# Design review of a nanobody against an Oricola cellulosilytica thermonuclease family protein

The starting design was a 121-residue nanobody that sat against a thermonuclease family protein from Oricola cellulosilytica, using all three CDR loops and part of its framework. All structures and binding effects described here were predicted by computation, not measured in a laboratory.

Target sequence: MPVCGSGRRFNCVVDGDTLWVDGEKIRVANIDAPEVRGRCGRESVLAAEATRRLGHLLDRKPISIRALGSDRFGRTLAVVATPDGDVGEALVRQQLAVRWRGRREPASTLCAG

Starting nanobody: QVQLVESGGGSVQAGGSLRLSCAASGVTLYTILIGWFRQAPGKQREFVAAISTAVGITYYADSVKGRFTITRDNAKNTMYLQMDSLKPEDTAVYYCNALVLTGGEYRYDYWGQGTQVTVSS

Numbering runs sequentially along each chain and follows no antibody scheme. In the starting model, the target's R42 was surrounded by the binder's L33, F37, F47 and L99, with a hydrogen bond from N97 and a salt bridge from D109. CDR2 lay along the same target helix, around V45, E49 and R52. CDR3 reached across target residues from Q95 to L110, and the framework met the target's A112.

1. With Y106K introduced, what we saw was tighter predicted binding. The binder's Y106, in CDR3, had rested against the target's R101 and hydrogen-bonded to it, whereas the lysine made no lasting contact. The hydrogen bond from binder R45 to the backbone of target A112 also disappeared. These losses did not explain the gain. The variant became the baseline.

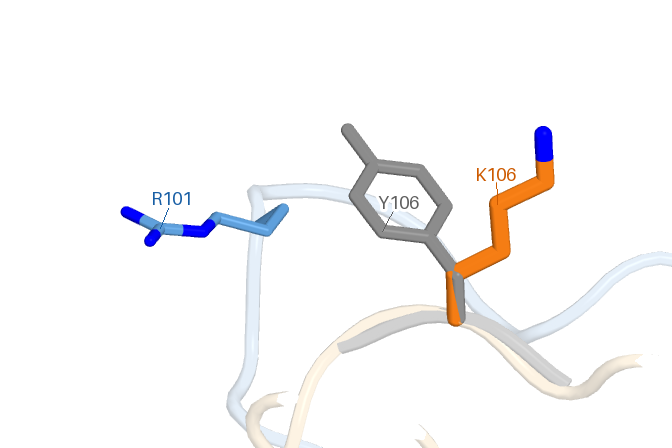
Y106K beside the target's R101, with the old side chain in gray, the new one in orange and the target in blue. Dashes in these pictures mark polar contacts in a single prediction; only those that persist from model to model count as bonds in the text.

2. In silico, V55S raised affinity for the target. The CDR2 valine had only grazed the target's E49 and R52, while serine hydrogen-bonded to E49. A small hydroxyl probably suited that carboxylate better than a hydrocarbon did. Elsewhere, the binder's Y30 and I32 settled against target Q95 and its R45 regained the bond to A112, although its T53 and I57 lost contacts around E49. V55S was carried forward with Y106K.

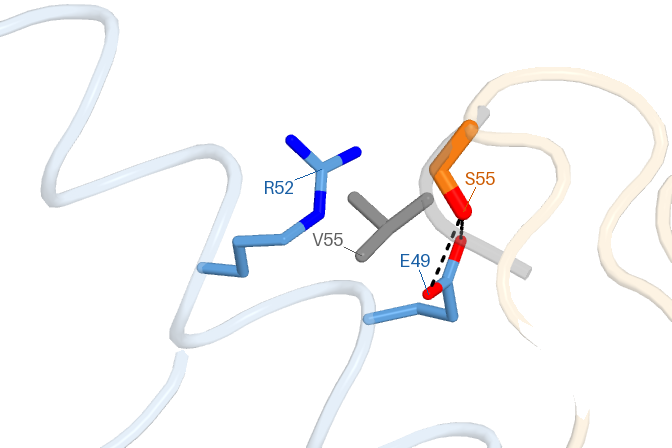
V55S with the target's E49 and R52.

3. Summed up briefly, the prediction for I57V, R107M and D109E together was far worse. In the baseline, the binder's I57 in CDR2 lay against target R52, while R107 and D109 in CDR3 formed salt bridges with the target's E105 and R42, respectively. The variant could not be placed reliably, so its contacts were unknown. Methionine removed a charge and glutamate lengthened an acidic side chain, which may have disturbed both bridges, but no change was isolated. The baseline stayed.

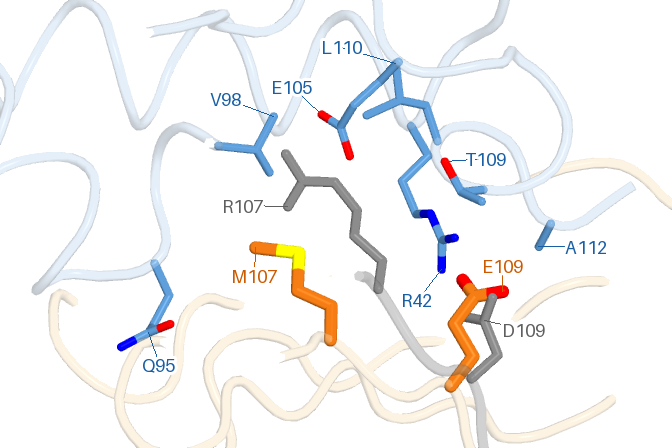
R107M and D109E laid onto the baseline's pose, near target residues including R42, E105, T109 and L110.

4. The N97P change seemed to hurt predicted binding badly. The binder's N97, at the base of CDR3, had hydrogen-bonded to the target's R42, and the proline variant found no dependable position on the target. Proline lacks both the side-chain amide and a backbone NH, so it may have cost that bond and distorted the strand leading into the loop. It was not kept.

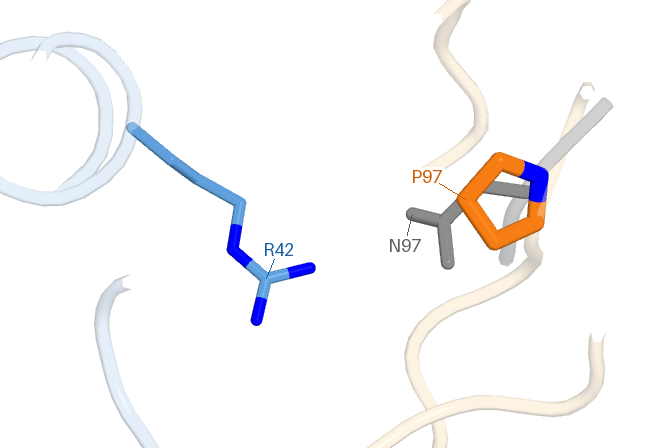
N97P laid onto the baseline's pose, beside the target's R42.

5. Here I32T, E105Y and R107L were examined, and computed binding was greatly diminished. The binder's I32, in CDR1, had touched target Q95. In CDR3, the binder's E105 had paired with the target's R101, and the binder's R107 with the target's own E105. No trustworthy arrangement emerged for the variant. Removing both charges was a plausible cause, though the threonine could also have contributed. All three were discarded.

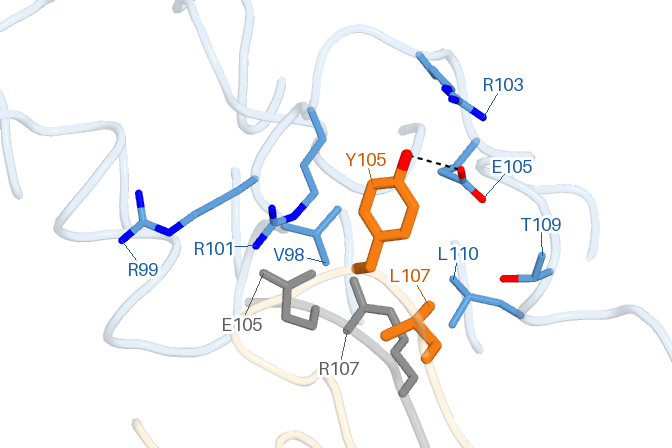
R107L and E105Y near target residues including R101, E105, T109 and L110.

6. When D109Y was introduced, the model showed much looser binding. The binder's D109 had formed a salt bridge with the target's R42, and with tyrosine there the complex could not be modelled with confidence. As a lone change, it suggested that this site needed the negative charge, had no room for a ring, or both. The baseline kept its aspartate.

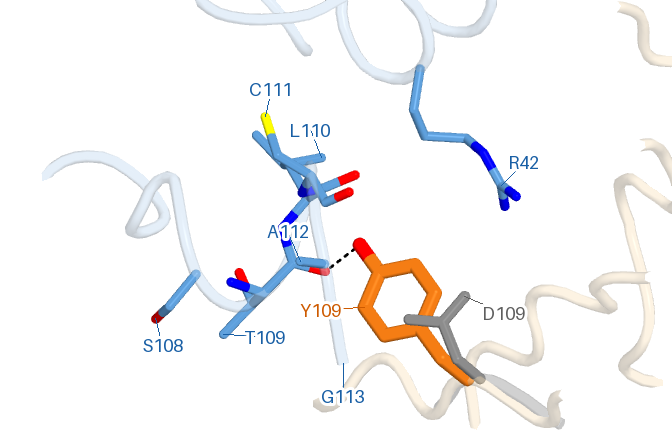
D109Y with the target's R42 and the stretch from S108 to G113.

7. In silico, L29I, L101Y and D109N together lowered affinity. Binder position 29, in CDR1, only brushed target Q95 with either side chain. In CDR3, Y101 kept the leucine's contacts with target Q95 and V98 and added hydrogen bonds to the backbone of V92 and A97. The binder's N109 replaced the salt bridge with hydrogen bonds to target R42 and the T109 backbone, while its R107 shifted from target L110 toward Q95 and V98. The lost charge pair may have outweighed the new bonds, although the changes were not separated. None was retained.

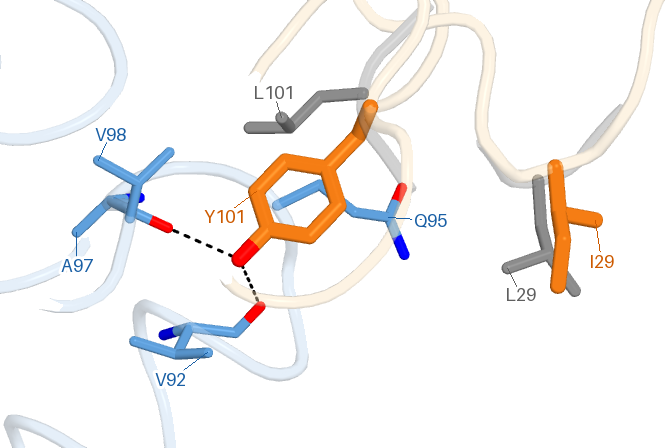
L101Y and L29I with the target's V92, Q95, A97 and V98.

8. The short verdict on I32P, E105G and R107V was far worse predicted binding. The binder's P32 still met target Q95 and also reached L46. Its G105 lost the salt bridge to target R101, and its V107 stayed against target T109 and L110 but lost the bridge to E105. New backbone hydrogen bonds formed to target Q95, while the bond from binder N97 to R42 disappeared. Nonpolar contact apparently could not stand in for the arginine, though any of the three changes could have shared the blame. The baseline stood.

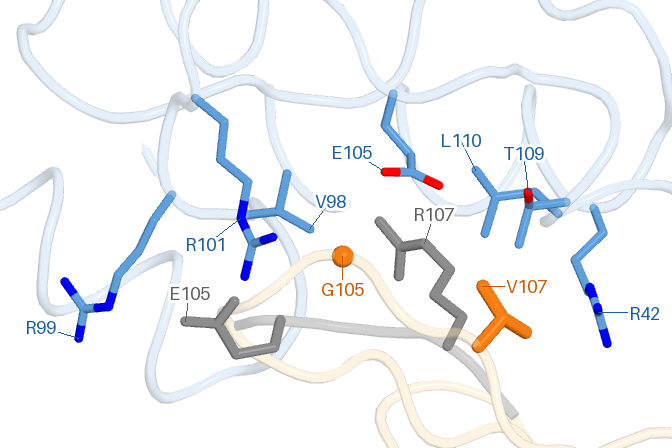
R107V and E105G near target residues including R101, E105, T109 and L110.

9. The R107H change appeared to do great harm to modelled binding. Histidine kept contact with the target's T109 and L110, but offered its E105 a hydrogen bond in place of a salt bridge. No other contacts changed. Histidine is shorter than arginine and mostly uncharged at neutral pH, so this position probably depended on a positive charge with long reach. The arginine stayed.

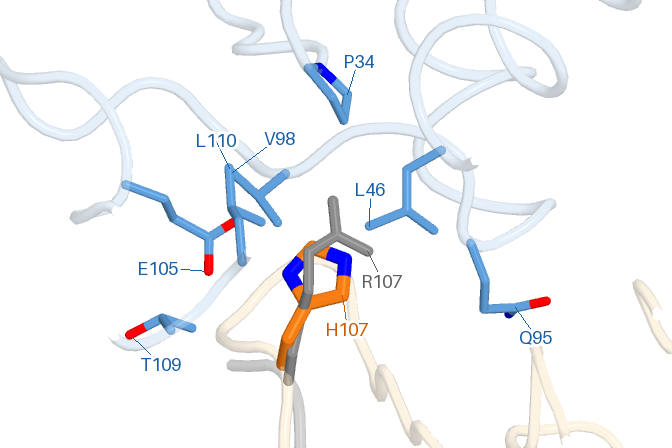
R107H among target residues including E105, T109 and L110.

10. L99E, G104Y and D109E were examined together, and predicted binding was sharply reduced. All three lay in CDR3, where L99 had nestled against target R42 and L46, G104 had bonded backbone to backbone with target R99, and D109 had paired with R42. The variant's placement was too uncertain to read. A charge in a nonpolar spot, a ring in place of a flexible glycine and a longer acid were each possible causes. The set was dropped.

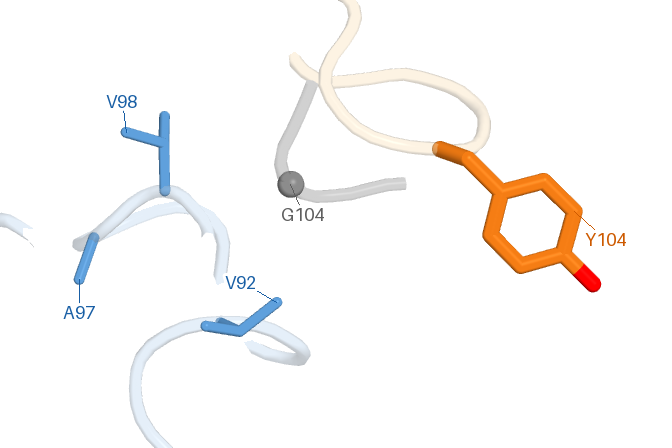
G104Y laid onto the baseline's pose, with the target's V92, A97 and V98.

11. Introducing I32L gave looser binding in the model. The CDR1 isoleucine had leaned on the target's Q95, while leucine met L96 instead. The binder's Y30 also lost touch with Q95, although its R107 gained a hydrogen bond to that residue's backbone. Since leucine and isoleucine differ only in branching, shape probably mattered here. The baseline was unchanged.

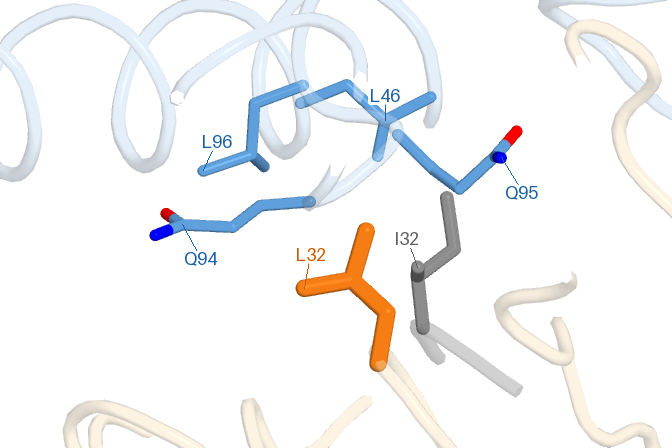
I32L with the target's L46, Q94, Q95 and L96.

12. By computation, E105W lowered affinity by a large margin. The binder's glutamate had formed a salt bridge with target R101, whereas tryptophan spread across the target's R101, R103, E105 and P106. Meanwhile, binder G104 lost its backbone bond to target R99, and binder L101 and Y30 came away from V98 and Q95, respectively. The bulky ring may have won its contacts by displacing the rest of the loop. It was not adopted.

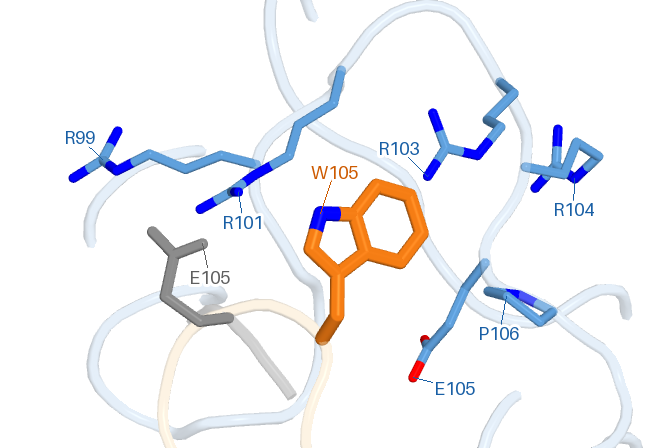
E105W near target residues including R99, R101, R103, E105 and P106.

13. In a word, the prediction for S52F, G103E and E105G was better. In CDR2, S52 had hydrogen-bonded to target E49, and phenylalanine instead covered V45, L46 and E49, a partly nonpolar helix face suited to a ring. In CDR3, E103 made no stable contact and G105 gave up the salt bridge to target R101, but the backbone of binder G104 bonded to that arginine. Binder L101 gained a backbone bond to target Q95, while binder L33 let go of V45 and L46. The ring was a plausible source of the gain, though it was not tested alone. All three changes entered the baseline.

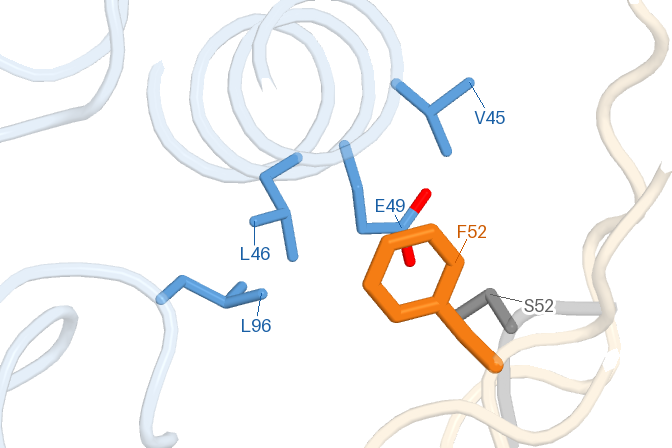
S52F with the target's V45, L46, E49 and L96.

14. The Y30F, I32V and N97E changes seemed to hurt computed binding severely. In CDR1, Y30 had skimmed target Q95 and I32 had rested on it, while the binder's N97 had hydrogen-bonded to target R42. No reliable binding mode was found. Glutamate might look a natural partner for R42, but it may have been too long or too close to the binder's acidic D109. Its effect could not be separated from the CDR1 changes, and none was kept.

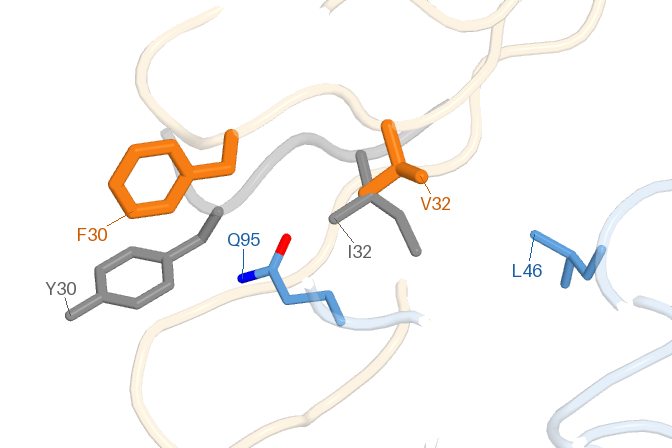
I32V and Y30F with the target's L46 and Q95.

15. Here I32L was examined on the updated baseline, and predicted binding was diminished by it. This time the binder's leucine lay against target Q95 just as isoleucine had, so the contacts did not explain the loss. Together with variant 11, the result suggested a preference for isoleucine's shape, perhaps in supporting CDR1. Isoleucine remained.

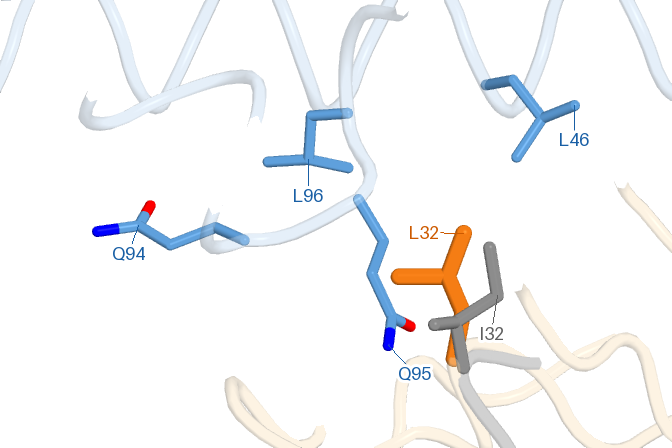
I32L beside the target's L46, Q94, Q95 and L96.

16. With L29G, Y59D and L99I introduced, what we saw was far looser predicted binding. The binder's Y59, in CDR2, had lain across target V45, A48 and E49 and hydrogen-bonded to E49. Its L99 had contacted target R42 and L46, and its L29 had scarcely reached Q95. The variant yielded no credible placement. Aspartate removed the ring and put a negative charge near E49, a likely penalty, though the other changes may also have mattered. The baseline was retained.

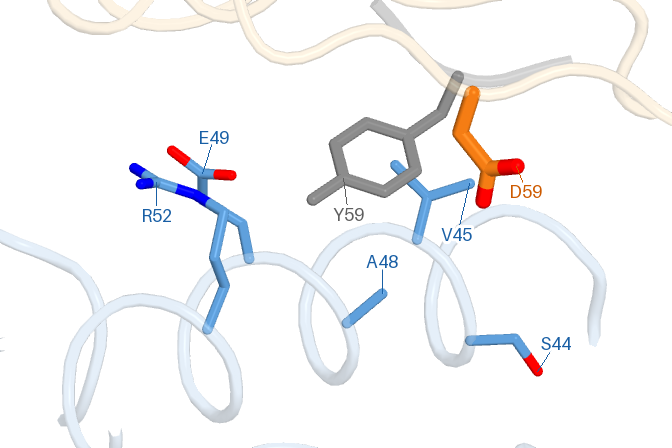
Y59D laid onto the baseline's pose, with the target's S44, V45, A48, E49 and R52.

The best design overall was variant 13, which carried S52F, V55S, G103E, E105G and Y106K. Its predicted binding was far better than that of the starting design, and its interface was modelled with moderate confidence.

Final nanobody: QVQLVESGGGSVQAGGSLRLSCAASGVTLYTILIGWFRQAPGKQREFVAAIFTASGITYYADSVKGRFTITRDNAKNTMYLQMDSLKPEDTAVYYCNALVLTEGGKRYDYWGQGTQVTVSS

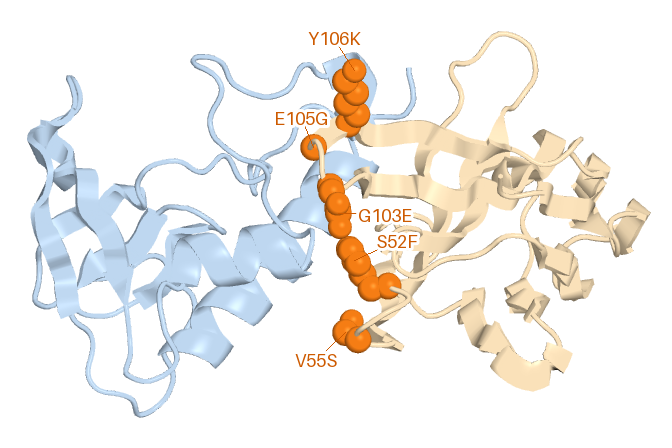
The final complex, with the target in pale blue, the binder in pale orange and the side chains that differ from the start as orange spheres.

The predictions favored a binder that met the target's R42 and E105 with opposite charges: aspartate at binder position 109 and arginine at 107. Around R42, they also favored asparagine at binder position 97. Single changes at each of these three positions were very costly. The binder's L33, F37 and L99 supplied the nonpolar surroundings of R42, although none was tested alone.

Along the target helix from V45 to E49, the favored design had a small hydrogen-bonding serine at binder position 55 and aromatic rings at 52 and 59, with the evidence for the rings coming only from combined changes. Against target Q95, isoleucine was preferred to leucine at binder position 32. Side-chain bonds to target R101 appeared dispensable, since the best design had glycine at 105 and lysine at 106 and reached that arginine through its backbone.

The predictions argued against proline at binder position 97, tryptophan at 105, tyrosine at 109, and shorter or uncharged side chains at 107. Variants that gained new contacts while giving up the salt bridge to target R42 or E105 still had weaker predicted binding.